Q: What surface of the target, the ribonuclease P protein component, does this 63-residue minibinder cover?

Target: MLPTENRLRRREDFAAAVRRGRRAGRPLLVVHFRSGLTSGDRDPHASGGSAPPARAGFVVSKAVGGAVIRNLVKRRLRHLMRDRLDRFPAGSLVVVRALPGAGEAGHDQLARDLDTAVQRLLGGVPR

Starting binder: DDEYSDYSPATEELFLAAFDVWMAEMASVEARWDRLGVDDDEMDDLMEDAFTDFVNDFDASQQ

Folding the sequences together gives this model.
């Protein structure tokens, strides 16, 4: 389970990732990604707090399976992203959408596709 | 930017137009959930379900 501050909850969060972000598709999932901080557009004096944490939302299509299977896949994806959110730039907005094969996939297959998509979307991140 | 994207550029234009309509409708739905006292965990699930329904409906319209 993700803390509230790490969840996409409002329609505007989805718009930032989906409308204004980038997308990478893998056989088991699609990731929408928007890096968070833009220069000069934020209030830099918001009570001196730290930058907002990354947020994620999860979409499991009907093609994945019945409600039990979809719930399982969503929980797996939340778990995988919980361990990866610290690697995203502050303020990142992420939407992960499962594709039909995700209901039959193993944990390592989902993790590999997620990592590949995120690495592609982060693009120029030095090692 | 690889062949792994699931929408063509033309389909993506249609998706974004439909998404703008969905976003406008969700303002009222979101306000209703707030009035009903939906807690944070349920709000997260309801919003994800609403977006999932939108994506499924859009994908079905493209077949």
């Amino acid at each position: 389970m993700l803390p509230t501050e790490n969840r996409l909850r409002r329609r505007e969060d989805f718009a930032a990732a989906v409308r204004r972000g980038r997308r990478a598709g893998r056989p088991l999932l699609v990731v929408h990604f928007r890096s968070g901080l833009t220069s000069g557009d934020r209030d830099p004096h918001a009570s001196g707090g730290s930058a907002p944490p990354a947020r994620a939302g999860f979409v499991v299509s009907k093609a994945v399976g019945g409600a039990v299977i979809r719930n399982l896949v969503k929980r797996r994806l939340r778990h995988l992203m919980r361990d990866r959110l610290d690697r995203f730039p502050a303020g990142s907005l992420v939407v992960v959408r499962a594709l039909p094969g995700a209901g039959e996939a193993g944990h390592d297959q989902l993790a590999r596709d997620l990592d590949t998509a995120v690495q592609r979307l982060l693009g120029g991140v030095p090692r | 930017d690889d062949e792994y994207s699931d929408y063509s550029p033309a389909t993506e234009e249609l998706f974004l137009a439909a998404f703008d309509v969905w976003m406008a409708e969700m303002a009222s739905v979101e306000a209703r959930w707030d009035r009903l006292g939906v807690d944070d965990d349920e709000m997260d699930d309801l919003m994800e379900d609403a977006f999932t329904d939108f994506v499924n409906d859009f994908d079905a319209s493209q077949q």

A: A largely basic one. The binder's first helix lies along target R10, R11 and R19. Its second runs from target R7 and R9 past K74, R78 and a hydrophobic patch formed by F14, V18 and V59. All structures and outcomes here are computed, not measured.

Q: Taking the start as the working design, is its D41N+M43E mutant a poorer binder?

A: Yes, it is predicted to be poorer. In the second helix, binder D41 forms a salt bridge with target R7, and binder M43 rests against target R9. The substitutions remove a charge from one site and add one to the other, but the mutant cannot be placed reliably, and neither can be blamed alone.

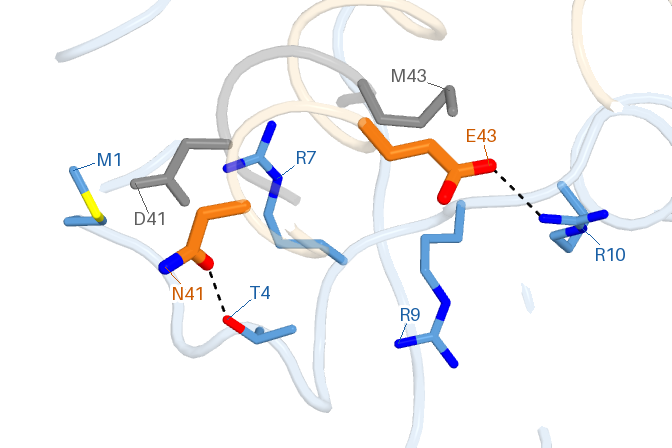
D41N+M43E near target R7 and R9, with old side chains gray, new ones orange and target residues blue. The close-ups each come from a single predicted structure, whose polar contacts are dashed; the text counts only contacts that most of the models share.

Q: Does D1L+E48Y bind more tightly than the working design?

A: No, predicted binding is far weaker. Binder D1 only grazes the target, whereas E48, in the second helix, pairs with target K74 and R78 and hydrogen-bonds to the backbone of F58. Losing that network is the likelier cause, though the new contacts are uncertain.

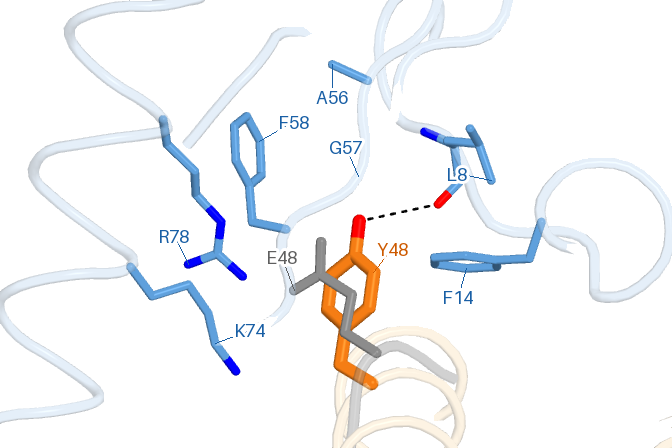
E48Y near target F58, K74 and R78.

Q: After E12D+F51K, does binding go down?

A: Yes, it goes down in the prediction. Binder E12 pairs with target R23, and binder F51 covers the hydrophobic patch. Aspartate has less reach, and lysine would bring charge to a nonpolar surface. Either could matter, and no dependable structure emerges to separate them.

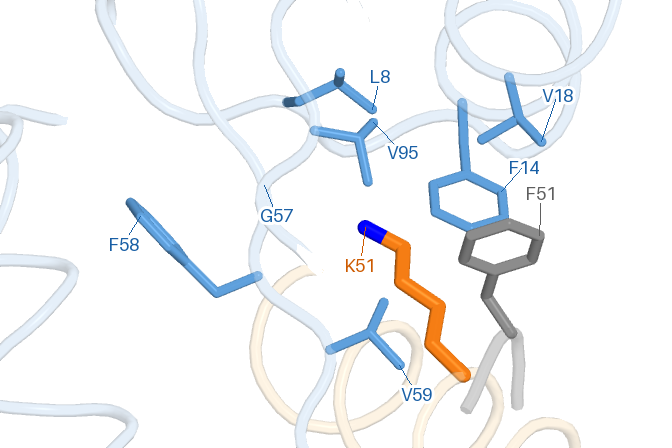
F51K near target F14, V18 and V59.

Q: Does A27R strengthen or weaken the complex?

A: It weakens the modelled complex. Binder A27, in the first helix, sits against target R11. A long, positive side chain might crowd or repel that arginine, although its actual placement is unresolved.

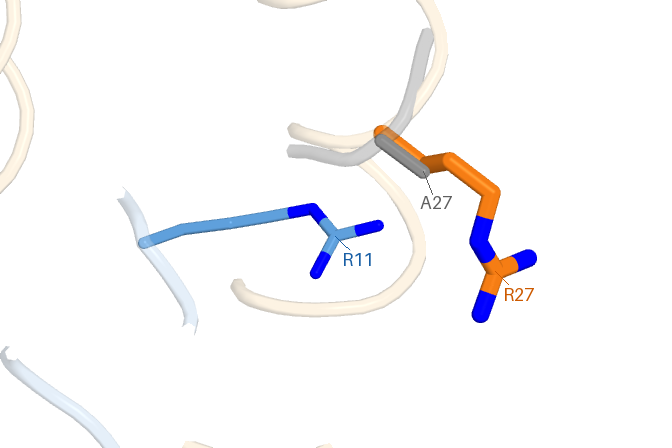
A27R beside target R11.

Q: How would you characterise the effect of Y4R+L16R?

A: Strongly unfavourable: predicted binding suffers greatly. Binder Y4, in the N-terminal loop, lies over target G25, and binder L16 leans on target R19. The mutant has no trustworthy arrangement, but exchanging these packing residues for positive charges plausibly suits a basic surface badly.

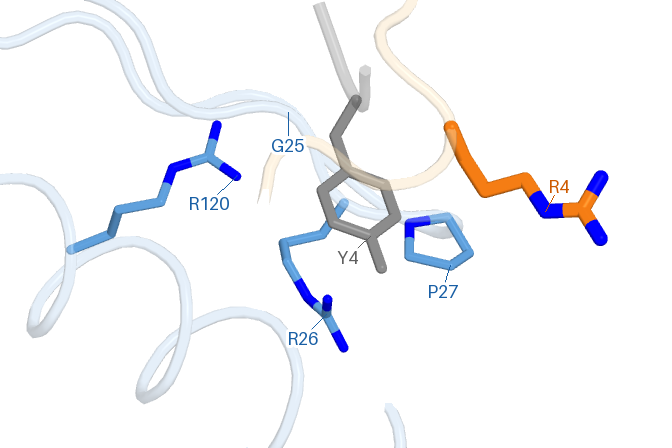
Y4R near target G25, R26 and P27.

Q: Does E48N bind less or more avidly than the working design?

A: Less avidly, by prediction. Asparagine is shorter than glutamate and neutral, so it cannot keep the salt bridges to target K74 and R78. Its own contacts are unclear, but this lone substitution suggests that the charge or reach of binder E48 matters.

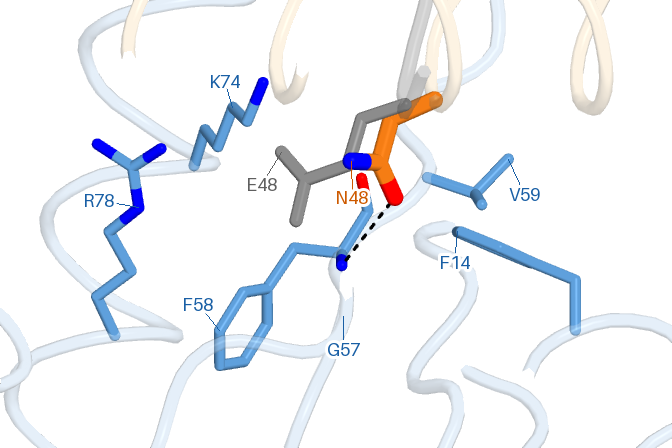
E48N near target F58, K74 and R78.

Q: Is D44Y+E48Y a poorer binder?

A: Yes, it is expected to be poorer, so the start remains the working design. Binder D44 pairs with target R7, and both it and binder E48 give way to bulky, neutral rings. No reliable geometry results; losing E48 may be explanation enough, leaving the role of D44Y open.

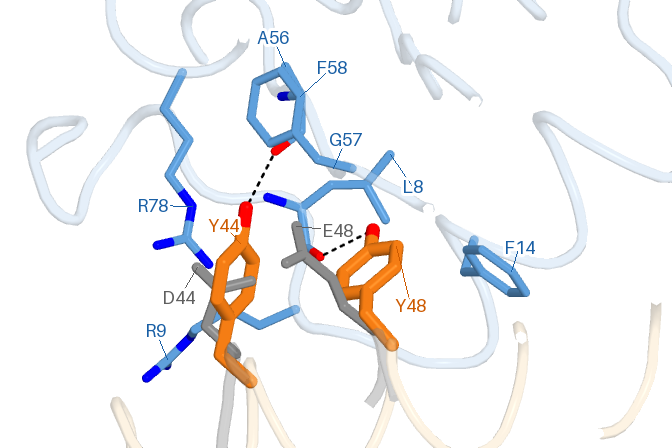
D44Y+E48Y near target R9, F58 and R78.

Q: Does D44A bind more tightly?

A: Yes, it is predicted to bind far more tightly, and it becomes the working design. Alanine gives up the salt bridge but nestles against target R7 and R9. Binder D41 gains contact with target T4, while binder M26 loses touch with target R11. A small side chain may let the second helix settle better here.

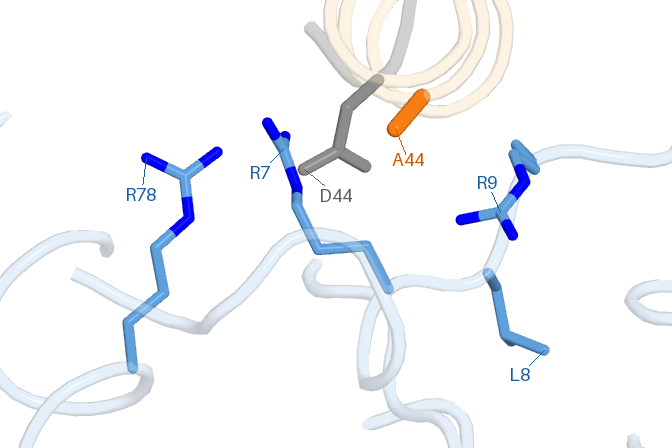
D44A near target R7 and R9.

Q: With F19L added, does binding go down?

A: No, computed binding goes up, and F19L is kept. In the first helix, leucine retains phenylalanine's contacts with target A15 and R19 but not V18. Binder W22, M23 and M26 gain contacts with target R11, while binder D6, D20 and A27 lose some packing. The smaller residue perhaps lets the helix reseat.

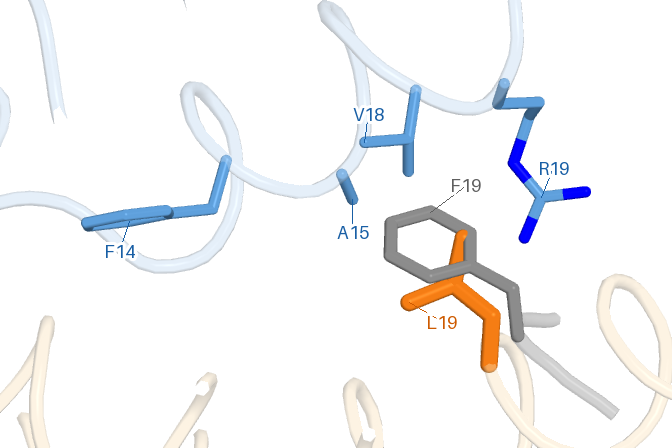
F19L near target A15, V18 and R19.

Q: Does L16E+E30Y strengthen or weaken the complex?

A: It weakens it in the model. Binder E16 keeps leucine's contact with target R19 and adds a salt bridge. However, binder E30 bridges target R10 and R11 and bonds to the R11 backbone, whereas tyrosine merely brushes target R9. Binder D34 also loses target R10. These losses probably outweigh the gains, including some along the second helix.

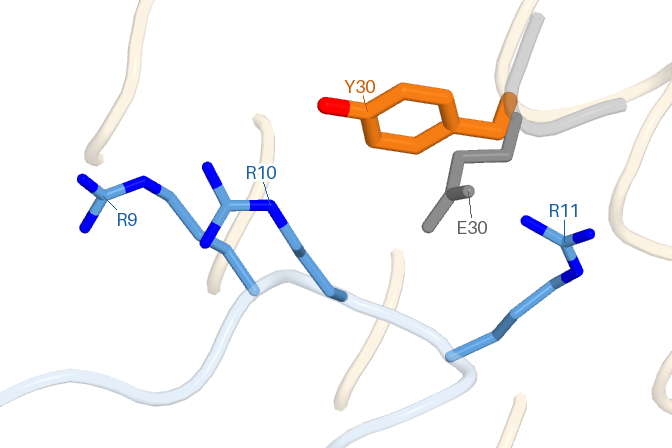
E30Y near target R9, R10 and R11.

Q: What is the effect of M47E on binding?

A: Unfavourable: predicted binding suffers. Binder M47, in the second helix, fits against target R9, R11 and F14. Glutamate keeps those neighbours and adds a hydrogen bond to the R11 backbone, so the contacts do not explain the decline. Partly burying a charge beside F14 may be costly.

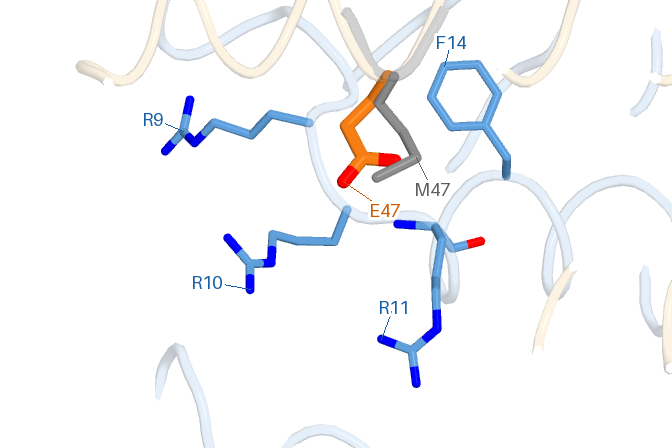
M47E among target R9, R10, R11 and F14.

Q: Does D49R bind less or more avidly?

A: About equally avidly in the prediction, so it is not adopted. Binder D49 pairs with target K74, while arginine finds no lasting partner, and binder F15 gains contact with target V18. This salt bridge appears dispensable.

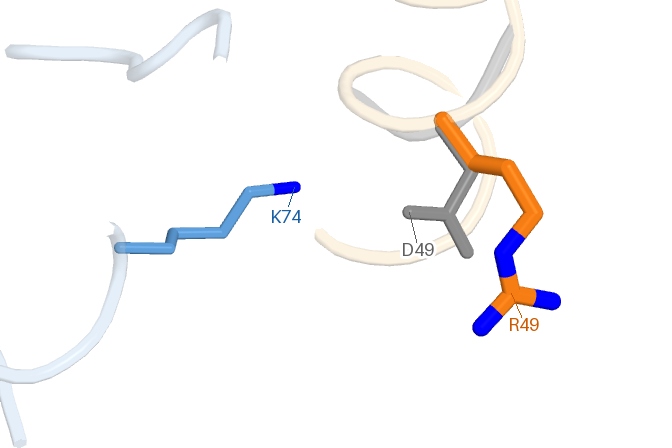
D49R beside target K74.

Q: Is D6E+D39S a poorer binder than the working design?

A: No, it is modelled as a better one, and both substitutions carry forward. In the binder's loop, D6 pairs with target R23; the longer E6 instead lies against target V30 and R97 and hydrogen-bonds to H32. Binder Y7 and D59 also engage target R97. Binder position 39 has no stable contact either way, which points to D6E without isolating it.

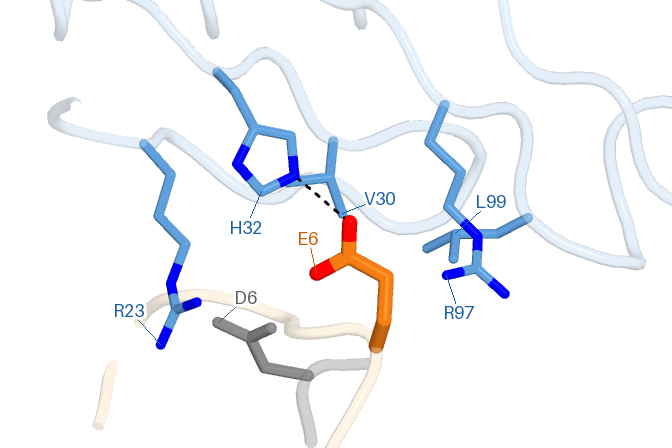
D6E near target R23, V30, H32 and R97.

Q: Does the binder's E12T mutant bind more tightly?

A: No, predicted binding is essentially unchanged, and the glutamate stays. Threonine loses the first helix's salt bridge to target R23, and binder D40 loses its bridge to target R9. Neither seems essential here.

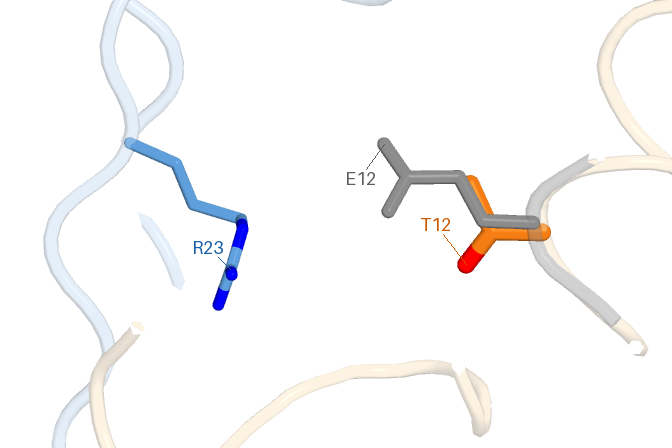
Binder E12T beside target R23.

Q: After F51H, does binding go down?

A: No, it stays about level in the model, and the working design stands. Binder F51 touches target F14, V18 and V59, while histidine keeps only F14; binder L19 also slips from target R19. The contacts do not explain this tolerance, though a ring against F14 may suffice.

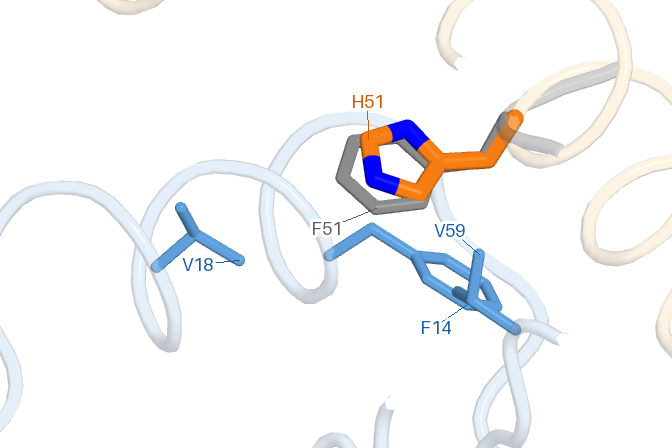
F51H near target F14, V18 and V59.

Q: Does M23Q strengthen or weaken the complex?

A: Neither, as computed, so methionine remains. In the first helix, glutamine preserves the backbone hydrogen bond to target R11 and the packing with R11 and A15, losing contact with target E12. Its similar length may make it an adequate substitute.

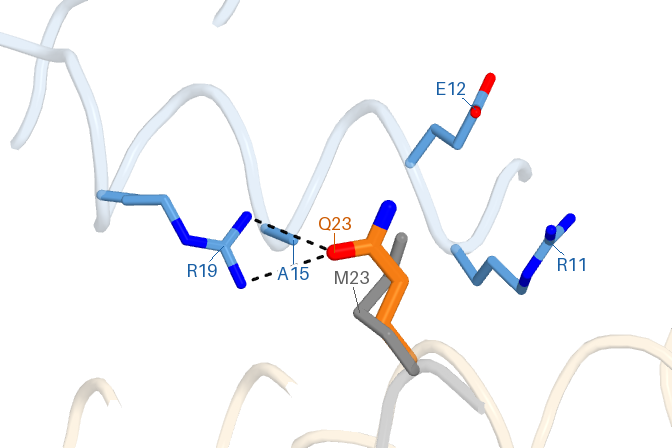
M23Q near target R11, E12 and A15.

Q: How would you characterise Y7W?

A: Unfavourable: binding is expected to suffer. Binder Y7 hydrogen-bonds to target R97, whereas tryptophan only skims target R23 and R97. Binder E6 loses its bond to target H32, and binder D40 its bridge to target R9. A larger ring lacking the hydroxyl may unsettle the loop.

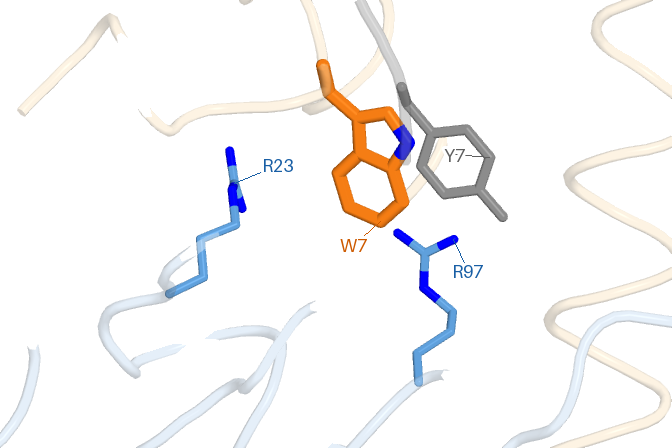
Y7W near target R23 and R97.

Q: Which design ranks highest overall?

A: The one carrying D6E+F19L+D39S+D44A, predicted to bind far better than the start, with a confidently modelled interface.

Its sequence is: DDEYSEYSPATEELFLAALDVWMAEMASVEARWDRLGVSDDEMADLMEDAFTDFVNDFDASQQ

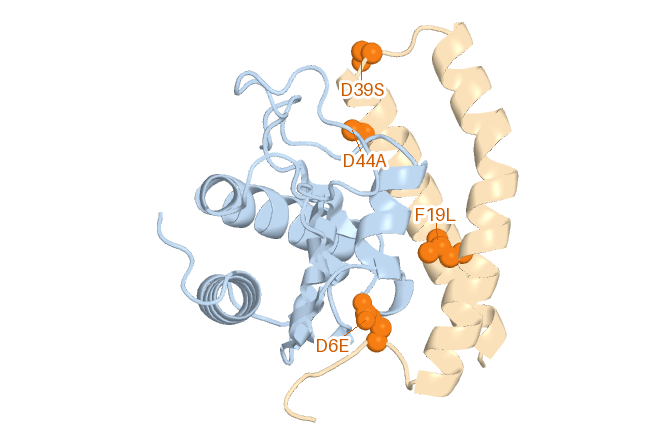
The final complex, with the target pale blue, the binder pale orange and side chains that differ from the start as orange spheres.

Q: What does this target want from a binder?

A: The predictions favour well-placed acids, especially binder E48 against target K74, R78 and the F58 backbone, and probably binder E30 against target R10 and R11. Elsewhere they favour nonpolar fit: alanine at binder position 44, leucine at 19 and methionine at 47, with either phenylalanine or histidine at 51. In the binder's loop, they prefer tyrosine at 7 and probably glutamate at 6, both near target R97. Binder positions 12, 23 and 49 tolerate the replacements tried.

They disfavour arginine at binder position 27, glutamate at 47, tryptophan at 7 and loss of the acid at 48. Paired substitutions also caution, less firmly, against positive charges at 4, 16 and 51. Even on this basic surface, an acid appears to help only where it fits.